Our target was 5-carboxymethyl-2-hydroxymuconate Delta-isomerase from Cohaesibacter.

Target sequence: MPHMIITYAREIEDKTDIKALVKSVWDTAEKSGLFTPAAIKSRALPVDAFVTGGTYKPFVHIDAKMFAGRTVEQKQTLIAALRETVSAAVGSGVSVSVEAIDMDKACYTKN

Starting nanobody, numbered sequentially along the chain: DVQLQASGGGSVQAGGSLRLSCVASQNIDSFNFIGWYRQVPGSQRERVALIYSGSISYAGSVEGRFTISRDNAKNSIYLQMNNLKPEDSAVYYCRAFFMRSYWGQGTQVTVSS

Computed backbone of the complex, before any changes:
Amino acid sequence: MPHMIITYAREIEDKTDIKALVKSVWDTAEKSGLFTPAAIKSRALPVDAFVTGGTYKPFVHIDAKMFAGRTVEQKQTLIAALRETVSAAVGSGVSVSVEAIDMDKACYTKN
Amino acid sequence: DVQLQASGGGSVQAGGSLRLSCVASQNIDSFNFIGWYRQVPGSQRERVALIYSGSISYAGSVEGRFTISRDNAKNSIYLQMNNLKPEDSAVYYCRAFFMRSYWGQGTQVTVSS
């Protein structure tokens, strides 16, 4: 069950529709074809206190959590698409990073 | 495959207006995002205006002067460029993203003083 967890510098809310950003990340995960659409969860968590690169450049980071078993190539395609989706929405003044994270299915449950 | 066809570039004097059009080979809502980029020689392509998931994003330098819109029935997006400035002179590109980038051919916009 993939979880797309977006952590973002609060100040990007001034110029970015966060609900649309969350939906665009969900849409990109869906369009990848790697997941059952009903299982995809996307969310955003604001950060009020951060330091980046000495200039305090705002950032967005995605933890793209999924069950183990996808190839490195599949993960690379997904995380590149997620990075591009977010970068396009927030613009070049925002640092964007994405990490694919494997979960152990034996240690996951839901209703 | 995604195909994009951009048009509407030209030469205008400062303060003038132009309208760019881009026709896509599929519905606008099928893309992760779609919009306009521009490039001056020697620089990277920069975002001008985008439609993504029902929202619109503009570069700060064009906000208030440029308006992106769409017509889903015609698989088209538009860029209305008002109050043009010499620094808006560039090749304008339509970009659609569907798990990777697809680019239209550029259309030249030239704004003279």
């Amino acid at each position: 069950m993939p979880h797309m967890i977006i952590t973002y510098a609060r100040e990007i809310e001034d110029k970015t529709d966060i609900k649309a950003l969350v939906k665009s990340v969900w849409d990109t995960a869906e369009k990848s074809g790697l997941f059952t659409p009903a299982a995809i969860k996307s969310r955003a968590l604001p950060v009020d206190a951060f330091v980046t690169g000495g200039t305090y450049k705002p950032f967005v980071h995605i933890d793209a959590k999924m069950f183990a078993g996808r190839t490195v190539e599949q993960k690379q395609t997904l995380i590149a698409a997620l990075r591009e989706t977010v970068s396009a929405a927030v613009g070049s003044g925002v640092s964007v990073s994405v990490e694919a994270i494997d979960m152990d299915k034996a240690c996951y449950t839901k209703n | 495959d995604v195909q994009l066809q951009a048009s509407g570039g030209g030469s205008v004097q400062a303060g003038g207006s132009l309208r760019l059009s881009c026709v896509a080979s599929q519905n606008i809502d099928s893309f992760n995002f779609i919009g306009w980029y521009r490039q001056v020689p020697g620089s990277q392509r920069e975002r001008v205006a985008l439609i993504y998931s029902g929202s619109i994003s503009y570069a700060g330098s064009v906000e208030g002067r440029f308006t992106i819109s769409r017509d889903n029935a015609k698989n088209s997006i538009y860029l209305q460029m008002n109050n043009l400035k010499p620094e808006d002179s560039a090749v304008y590109y339509c970009r659609a993203f569907f798990m990777r980038s697809y680019w239209g051919q550029g259309t030249q916009v030239t704004v003279s003083s």

Every structure and outcome here was a computed prediction, with no experiment behind it.

## Variant 1: CDR1 and CDR2

We began with F33I+S55V, which was predicted to diminish binding sharply. In the starting design, our first reference, the binder's F33 lay against T85 and A88 on a target helix, while its S55 only grazed the target's D17 and A20. The variant could not be placed reliably. Perhaps isoleucine covered that helix less well than a broad ring, but we could not separate the two edits.

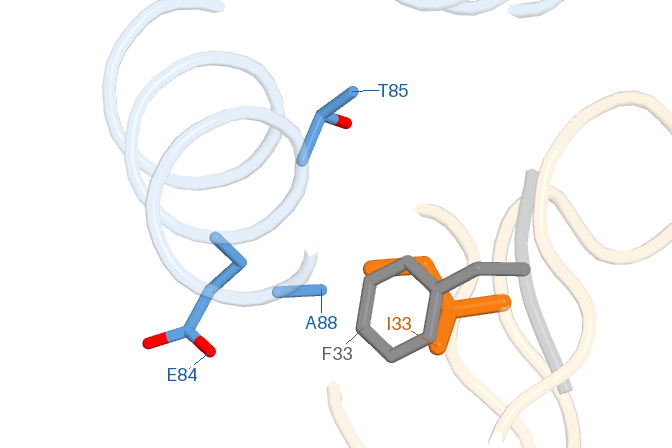
F33I is shown near target E84, T85 and A88, with the old side chain gray, the new one orange and the target residues blue. In every panel, a dashed line is a polar contact in that particular model; the text counts only contacts that most of the models share.

## Variant 2: All three loops

Next came S30N+N32V+G54V+M99L, and it was predicted to boost binding. In CDR1, N32 had made a hydrogen bond to target T28; valine instead rested against target S24, D27, K31 and T85. Even polar residues have carbon atoms for a small hydrophobic group to lean on, which may have suited it.

The binder's N30 still only skimmed the target, V54 made no lasting contact, and L99 kept target K31 and S32 but lost A81. In CDR2, Y52 and S55 gained hydrogen bonds to target D17, while S53 and S57 each lost one elsewhere. No single edit could take the credit, and all four went into the new reference.

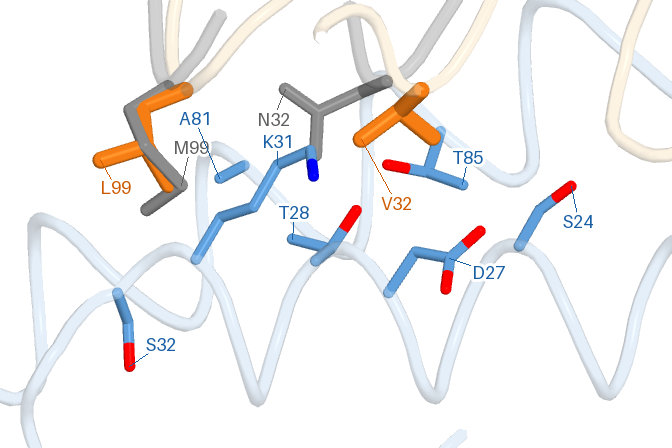
M99L and N32V appear with target S24, D27, T28, K31, S32, A81 and T85.

## Variant 3: CDR1 and CDR3

N30Q+F31M+R95K+F97L was predicted to be very harmful. The reference's R95, in CDR3, formed a salt bridge with target E84. Lysine kept the charge but held no stable contact, so arginine's reach and forked tip may have mattered. Nearby, L97 shifted from target A81 toward T85, and binder position 31 stayed marginal. New hydrogen bonds, from the Q30 backbone to target K31 and from S101 to target E84, did not rescue the set.

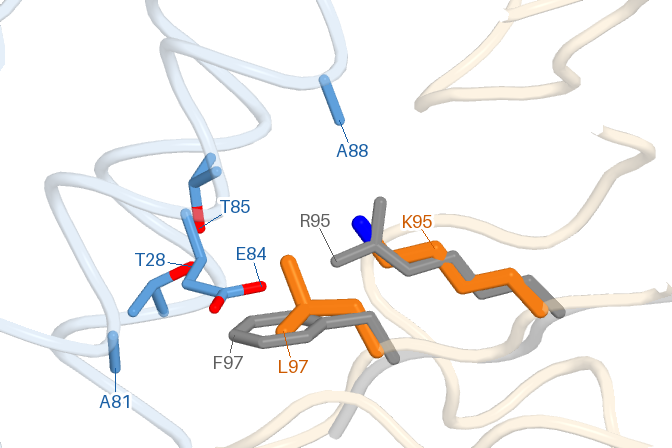
F97L and R95K are drawn beside target A81, E84 and T85.

## Variant 4: Position 100

The single edit R100S was predicted to diminish binding. Neither arginine nor serine at this CDR3 position touched the target consistently, so the contacts gave us no explanation. The reference kept its arginine.

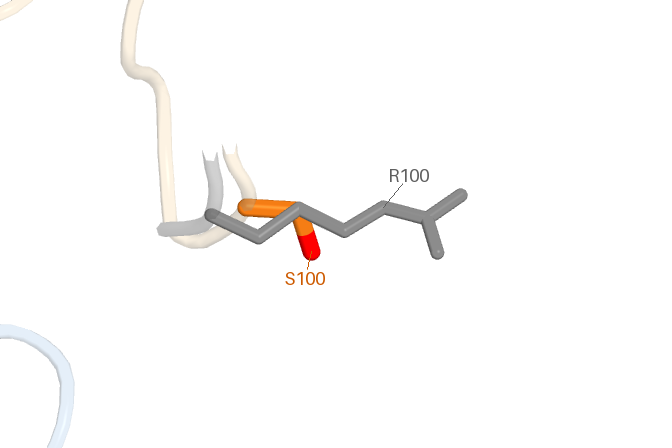
R100S is shown with no target residue close enough to draw.

## Variant 5: Position 32

With V32Q, binding was predicted to diminish greatly. Glutamine still met target D27 and K31 and added T28, but it gave up valine's contacts with S24 and T85. Because this CDR1 edit came alone, we could pin the loss on it. The likely lesson was that a compact, branched side chain fitted against these helices better than a long, flexible, polar one.

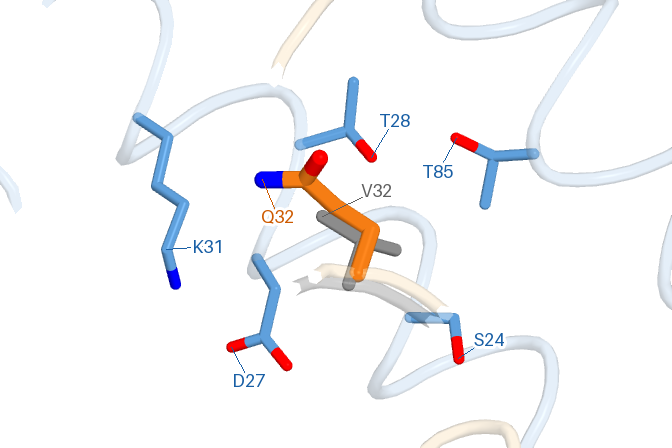
V32Q sits among target S24, D27, T28, K31 and T85.

## Variant 6: Position 55

S55G, in CDR2, was predicted to be harmful. Serine had both touched and hydrogen-bonded to D17 in a target loop, and glycine, lacking a side chain, did neither. The binder's Y52 also lost target A20 and the D17 backbone, engaging S24 and the A89 backbone instead. Binder S53 gained a bond to target K23, while F33 lost target T85. The little hydroxyl seemed to help hold CDR2 in position.

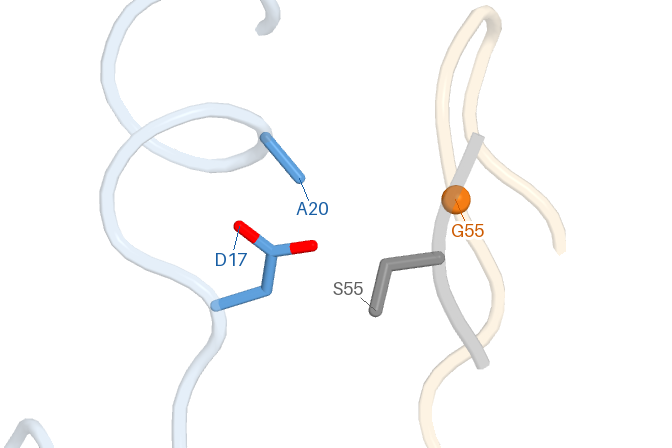
S55G is pictured next to target D17 and A20.

## Variant 7: Positions 50 and 97

The pair L50E+F97L was predicted to diminish binding severely. In the reference, L50 of CDR2 covered target A88, and F97 of CDR3 lay over target A81 and E84. No trustworthy arrangement emerged afterward. Pressing a carboxylate against alanine's methyl group could have been costly, and so could removing the ring.

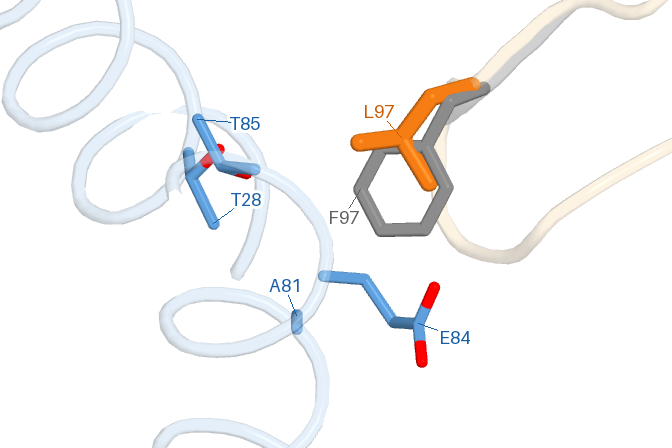
F97L, laid onto the earlier design's pose, is shown with target T28, A81, E84 and T85.

## Variant 8: Position 57

Then we came to S57V, which was predicted to be helpful. Serine at this CDR2 position had only brushed target K15 and A89, and valine did the same, so the contacts did not account for the gain. Valine's taste for extended backbone conformations might have steadied the strand, but that was only a guess. S57V joined the reference.

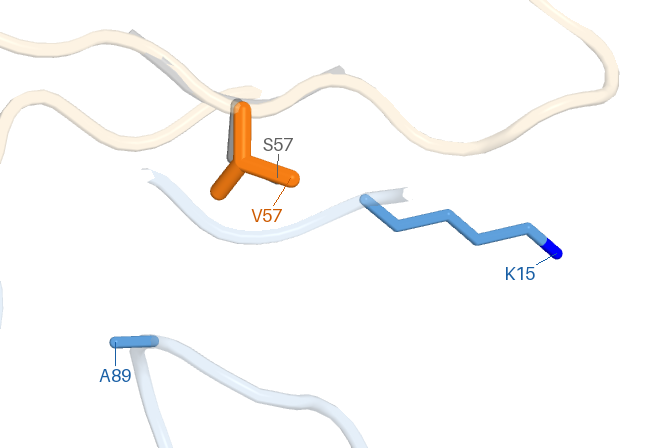
S57V appears alongside target K15 and A89.

## Variant 9: Positions 30, 53, 55 and 98

Together, N30G+S53A+S55D+F98Y were predicted to diminish binding. At binder position 55, a hydrogen bond to target D17 gave way to two neighbouring negative charges, a plausible source of repulsion. A53 lost serine's contacts with target A20 and K23, and V32 slipped from target S24, D27 and K31 onto T85. G30 remained peripheral. Although Y98 and Y52 gained hydrogen bonds to the target backbone, the reference stayed as it was.

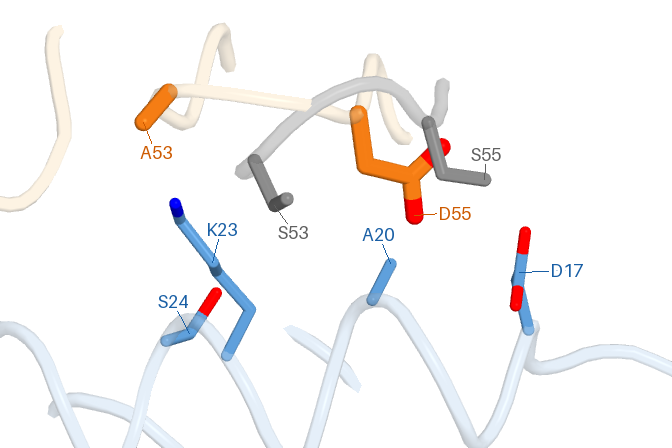
S55D and S53A are shown with target D17, A20, K23 and S24.

## Variant 10: Positions 95 and 97

R95L+F97W was predicted to be highly harmful. Leucine, uncharged and shorter than arginine, lost the salt bridge to target E84 and found no other steady partner. Tryptophan, for all its bulk, reached only the same target A81 and E84 as phenylalanine. Farther off, V32 lost target S24, and Y52 lost target D17 and L21. As in variant 3, the missing salt bridge was a suspect, though again position 97 had changed too.

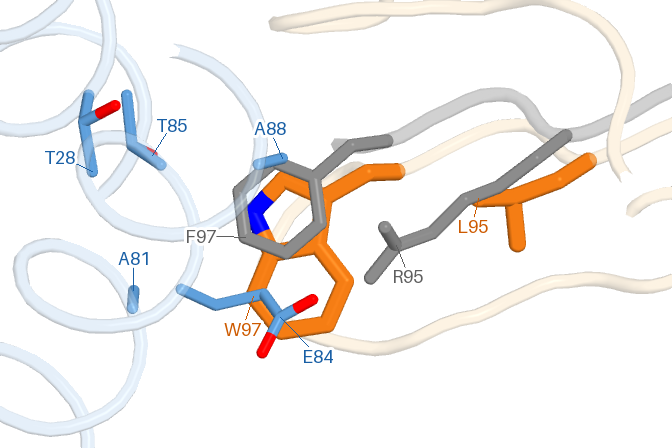
F97W and R95L are displayed near target A81, E84 and T85.

## Variant 11: Two serines

For S53A+S101Y, binding was predicted to diminish steeply. The reference's S53, in CDR2, nestled against target A20 and K23, while S101, in CDR3, hardly reached target E84. The variant's placement was too uncertain to read. Alanine had shed those CDR2 contacts in variant 9, and a bulky tyrosine might have crowded CDR3, so either edit could have contributed.

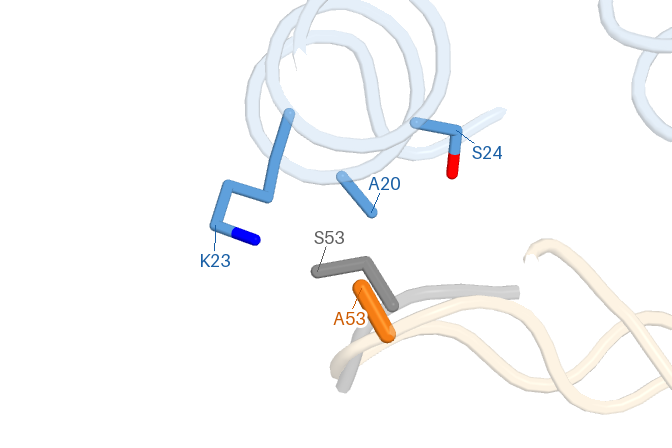
S53A is overlaid on the earlier design's pose beside target A20, K23 and S24.

## Variant 12: Positions 32, 57, 98 and 99

The combination V32N+V57N+F98D+L99F was predicted to be very harmful. Yet several new contacts looked attractive. D98 formed a salt bridge with target K31, N57 bonded to the target's A89 backbone, and F99 reached beyond K31 and S32 to target T28, T77, L78 and A81.

What was lost? N32 traded valine's packing for a hydrogen bond to target T28, and both Y52 and S55 lost their bonds to target D17. The helpful valine at 57 was gone too. Those losses may have outweighed the gains, as may the cost of stripping water from an aspartate.

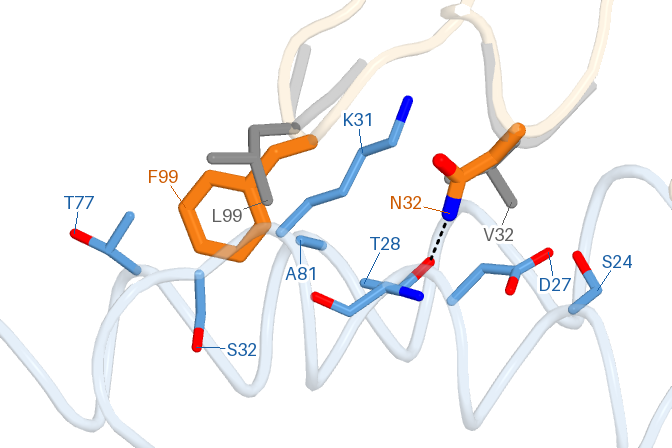
L99F and V32N are seen with target S24, D27, T28, K31, S32, T77 and A81.

## Variant 13: Position 97

F97Y added just one hydroxyl group, and it was predicted to be harmful. The ring still lay on target A81 and E84, while the binder's V32 exchanged target D27 for T85. These small shifts did not clearly explain the result. Possibly the hydroxyl took up room without finding a hydrogen-bond partner.

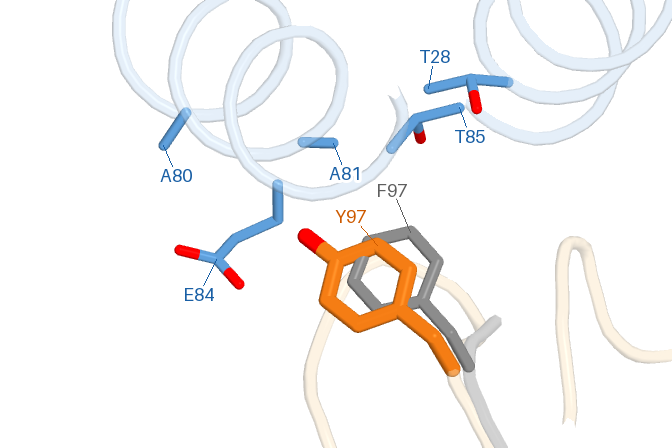
F97Y is drawn against target T28, A80, A81, E84 and T85.

## Variant 14: Positions 30, 52, 97 and 99

N30K+Y52E+F97W+L99Y was predicted to diminish binding drastically. In the reference, Y52 of CDR2 spread over target A20, L21 and A89 and hydrogen-bonded to the D17 backbone. Glutamate would have brought a charge to that nonpolar patch, close to an acidic residue. That seemed a poor match, but with no dependable complex, a new lysine in CDR1 and two larger side chains in CDR3, we could not assign the blame.

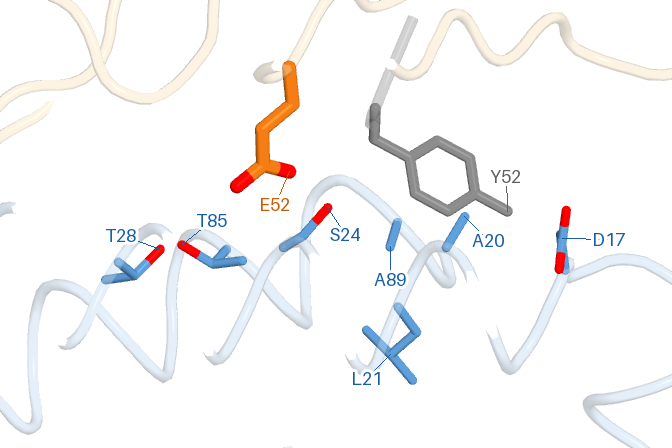
Y52E is shown among target D17, A20, L21, S24 and A89.

## Variant 15: Positions 50, 52, 55 and 98

We turned to L50K+Y52L+S55D+F98Y, which was predicted to be strongly harmful. It yielded no credible binding orientation, leaving only the old contacts to reason from. Lysine replaced the leucine covering target A88, position 52 lost its ring and hydroxyl, and aspartate replaced the serine bonded to target D17. Any of these could have unsettled CDR2, and the effect of F98Y beside target K31 remained unknown.

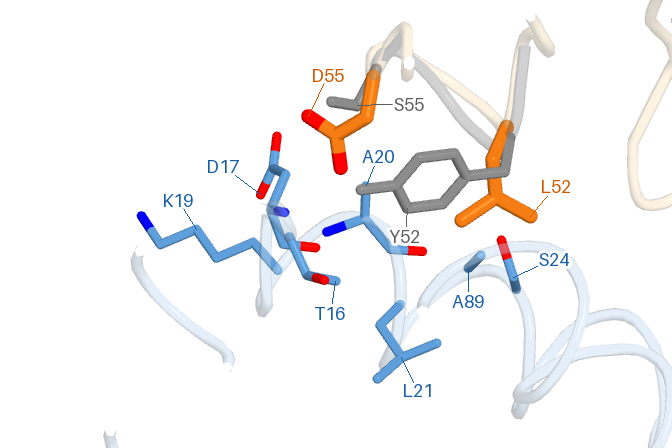
Y52L and S55D, superimposed on the earlier design's pose, appear with target D17, A20, L21 and A89.

## Variant 16: Positions 55 and 95

Binding was predicted to diminish greatly with S55N+R95N. These edits altered two polar links, from S55 to target D17 and from R95 to target E84, and the resulting complex was too uncertain to interpret. Asparagine can donate hydrogen bonds, but being bulkier than serine, and shorter than arginine and uncharged, it may have substituted poorly at either site.

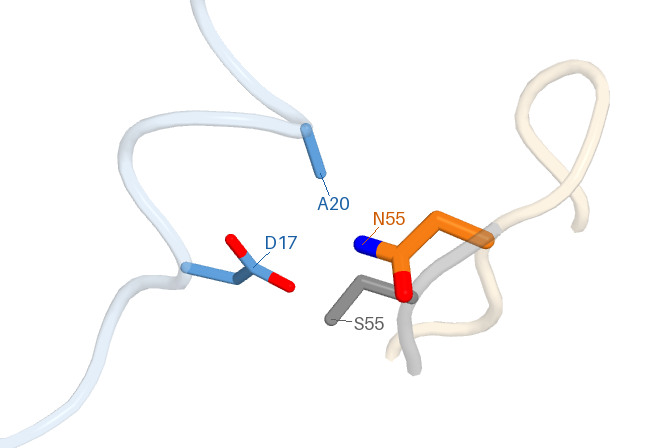
S55N is pictured with target D17 and A20.

## Variant 17: Positions 98 and 99

F98Q+L99F, two neighbours in CDR3, were predicted to boost binding. Leucine had touched only target K31 and S32, whereas phenylalanine also reached T28, T77, L78 and A81, spanning two helices. Q98 kept only a glancing contact with target K31, and V32 lost its contact there. Meanwhile, R95 added packing against target E84, and S101 hydrogen-bonded to it.

The ring's wider coverage was an appealing explanation, though the edits were never tried separately. Variant 12 had the same F99 contacts and fared badly, so the accompanying residues evidently mattered. Both edits were carried into the reference.

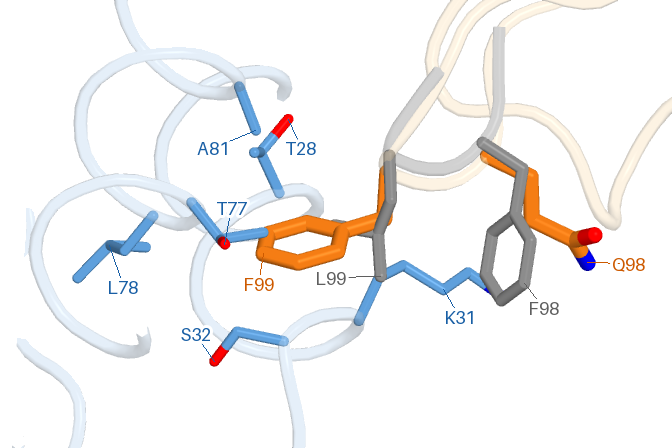
L99F and F98Q are shown with target T28, K31, S32, T77, L78 and A81.

## What the predictions favored

Variant 17 was the best design overall. Relative to the start it carried S30N+N32V+G54V+S57V+F98Q+M99F, which together were predicted to boost binding greatly, and its interface was modelled with confidence.

Final sequence: DVQLQASGGGSVQAGGSLRLSCVASQNIDNFVFIGWYRQVPGSQRERVALIYSVSIVYAGSVEGRFTISRDNAKNSIYLQMNNLKPEDSAVYYCRAFQFRSYWGQGTQVTVSS

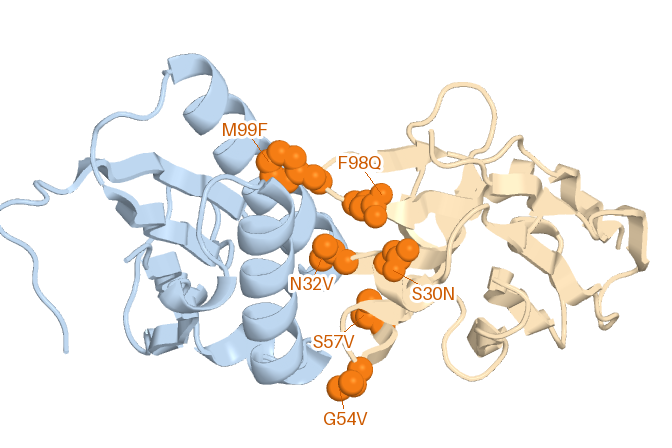
The whole final complex shows the target in pale blue, the binder in pale orange and the side chains that differ from the start as orange spheres.

So what did this target want from a binder? The predictions favored hydrophobic side chains laid across its helices: F33 and L50 around target A88, F97 over target A81 and E84, and F99 bridging from target T28 to L78. In CDR2, Y52 offered a ring to target A20, L21 and A89 along with a hydrogen bond to the D17 backbone. Single edits supported valine over glutamine at binder position 32, valine over serine at 57, and phenylalanine over tyrosine at 97.

Around that packing, the favored designs kept specific polar partners: the small hydroxyl of S55 for target D17, the long, positive R95 for target E84, and S53 beside target A20 and K23. Framework R47 bonded to the target backbone at A88 and A89, though it was never varied. R100 was preferred to serine for reasons the contacts did not reveal.

The predictions argued against charges at binder positions 50 and 52, an acid facing target D17, and replacing F33 or R95, although those warnings all came from combined edits. Above all, they favored broader packing that left the links to the target's D17 and E84 intact.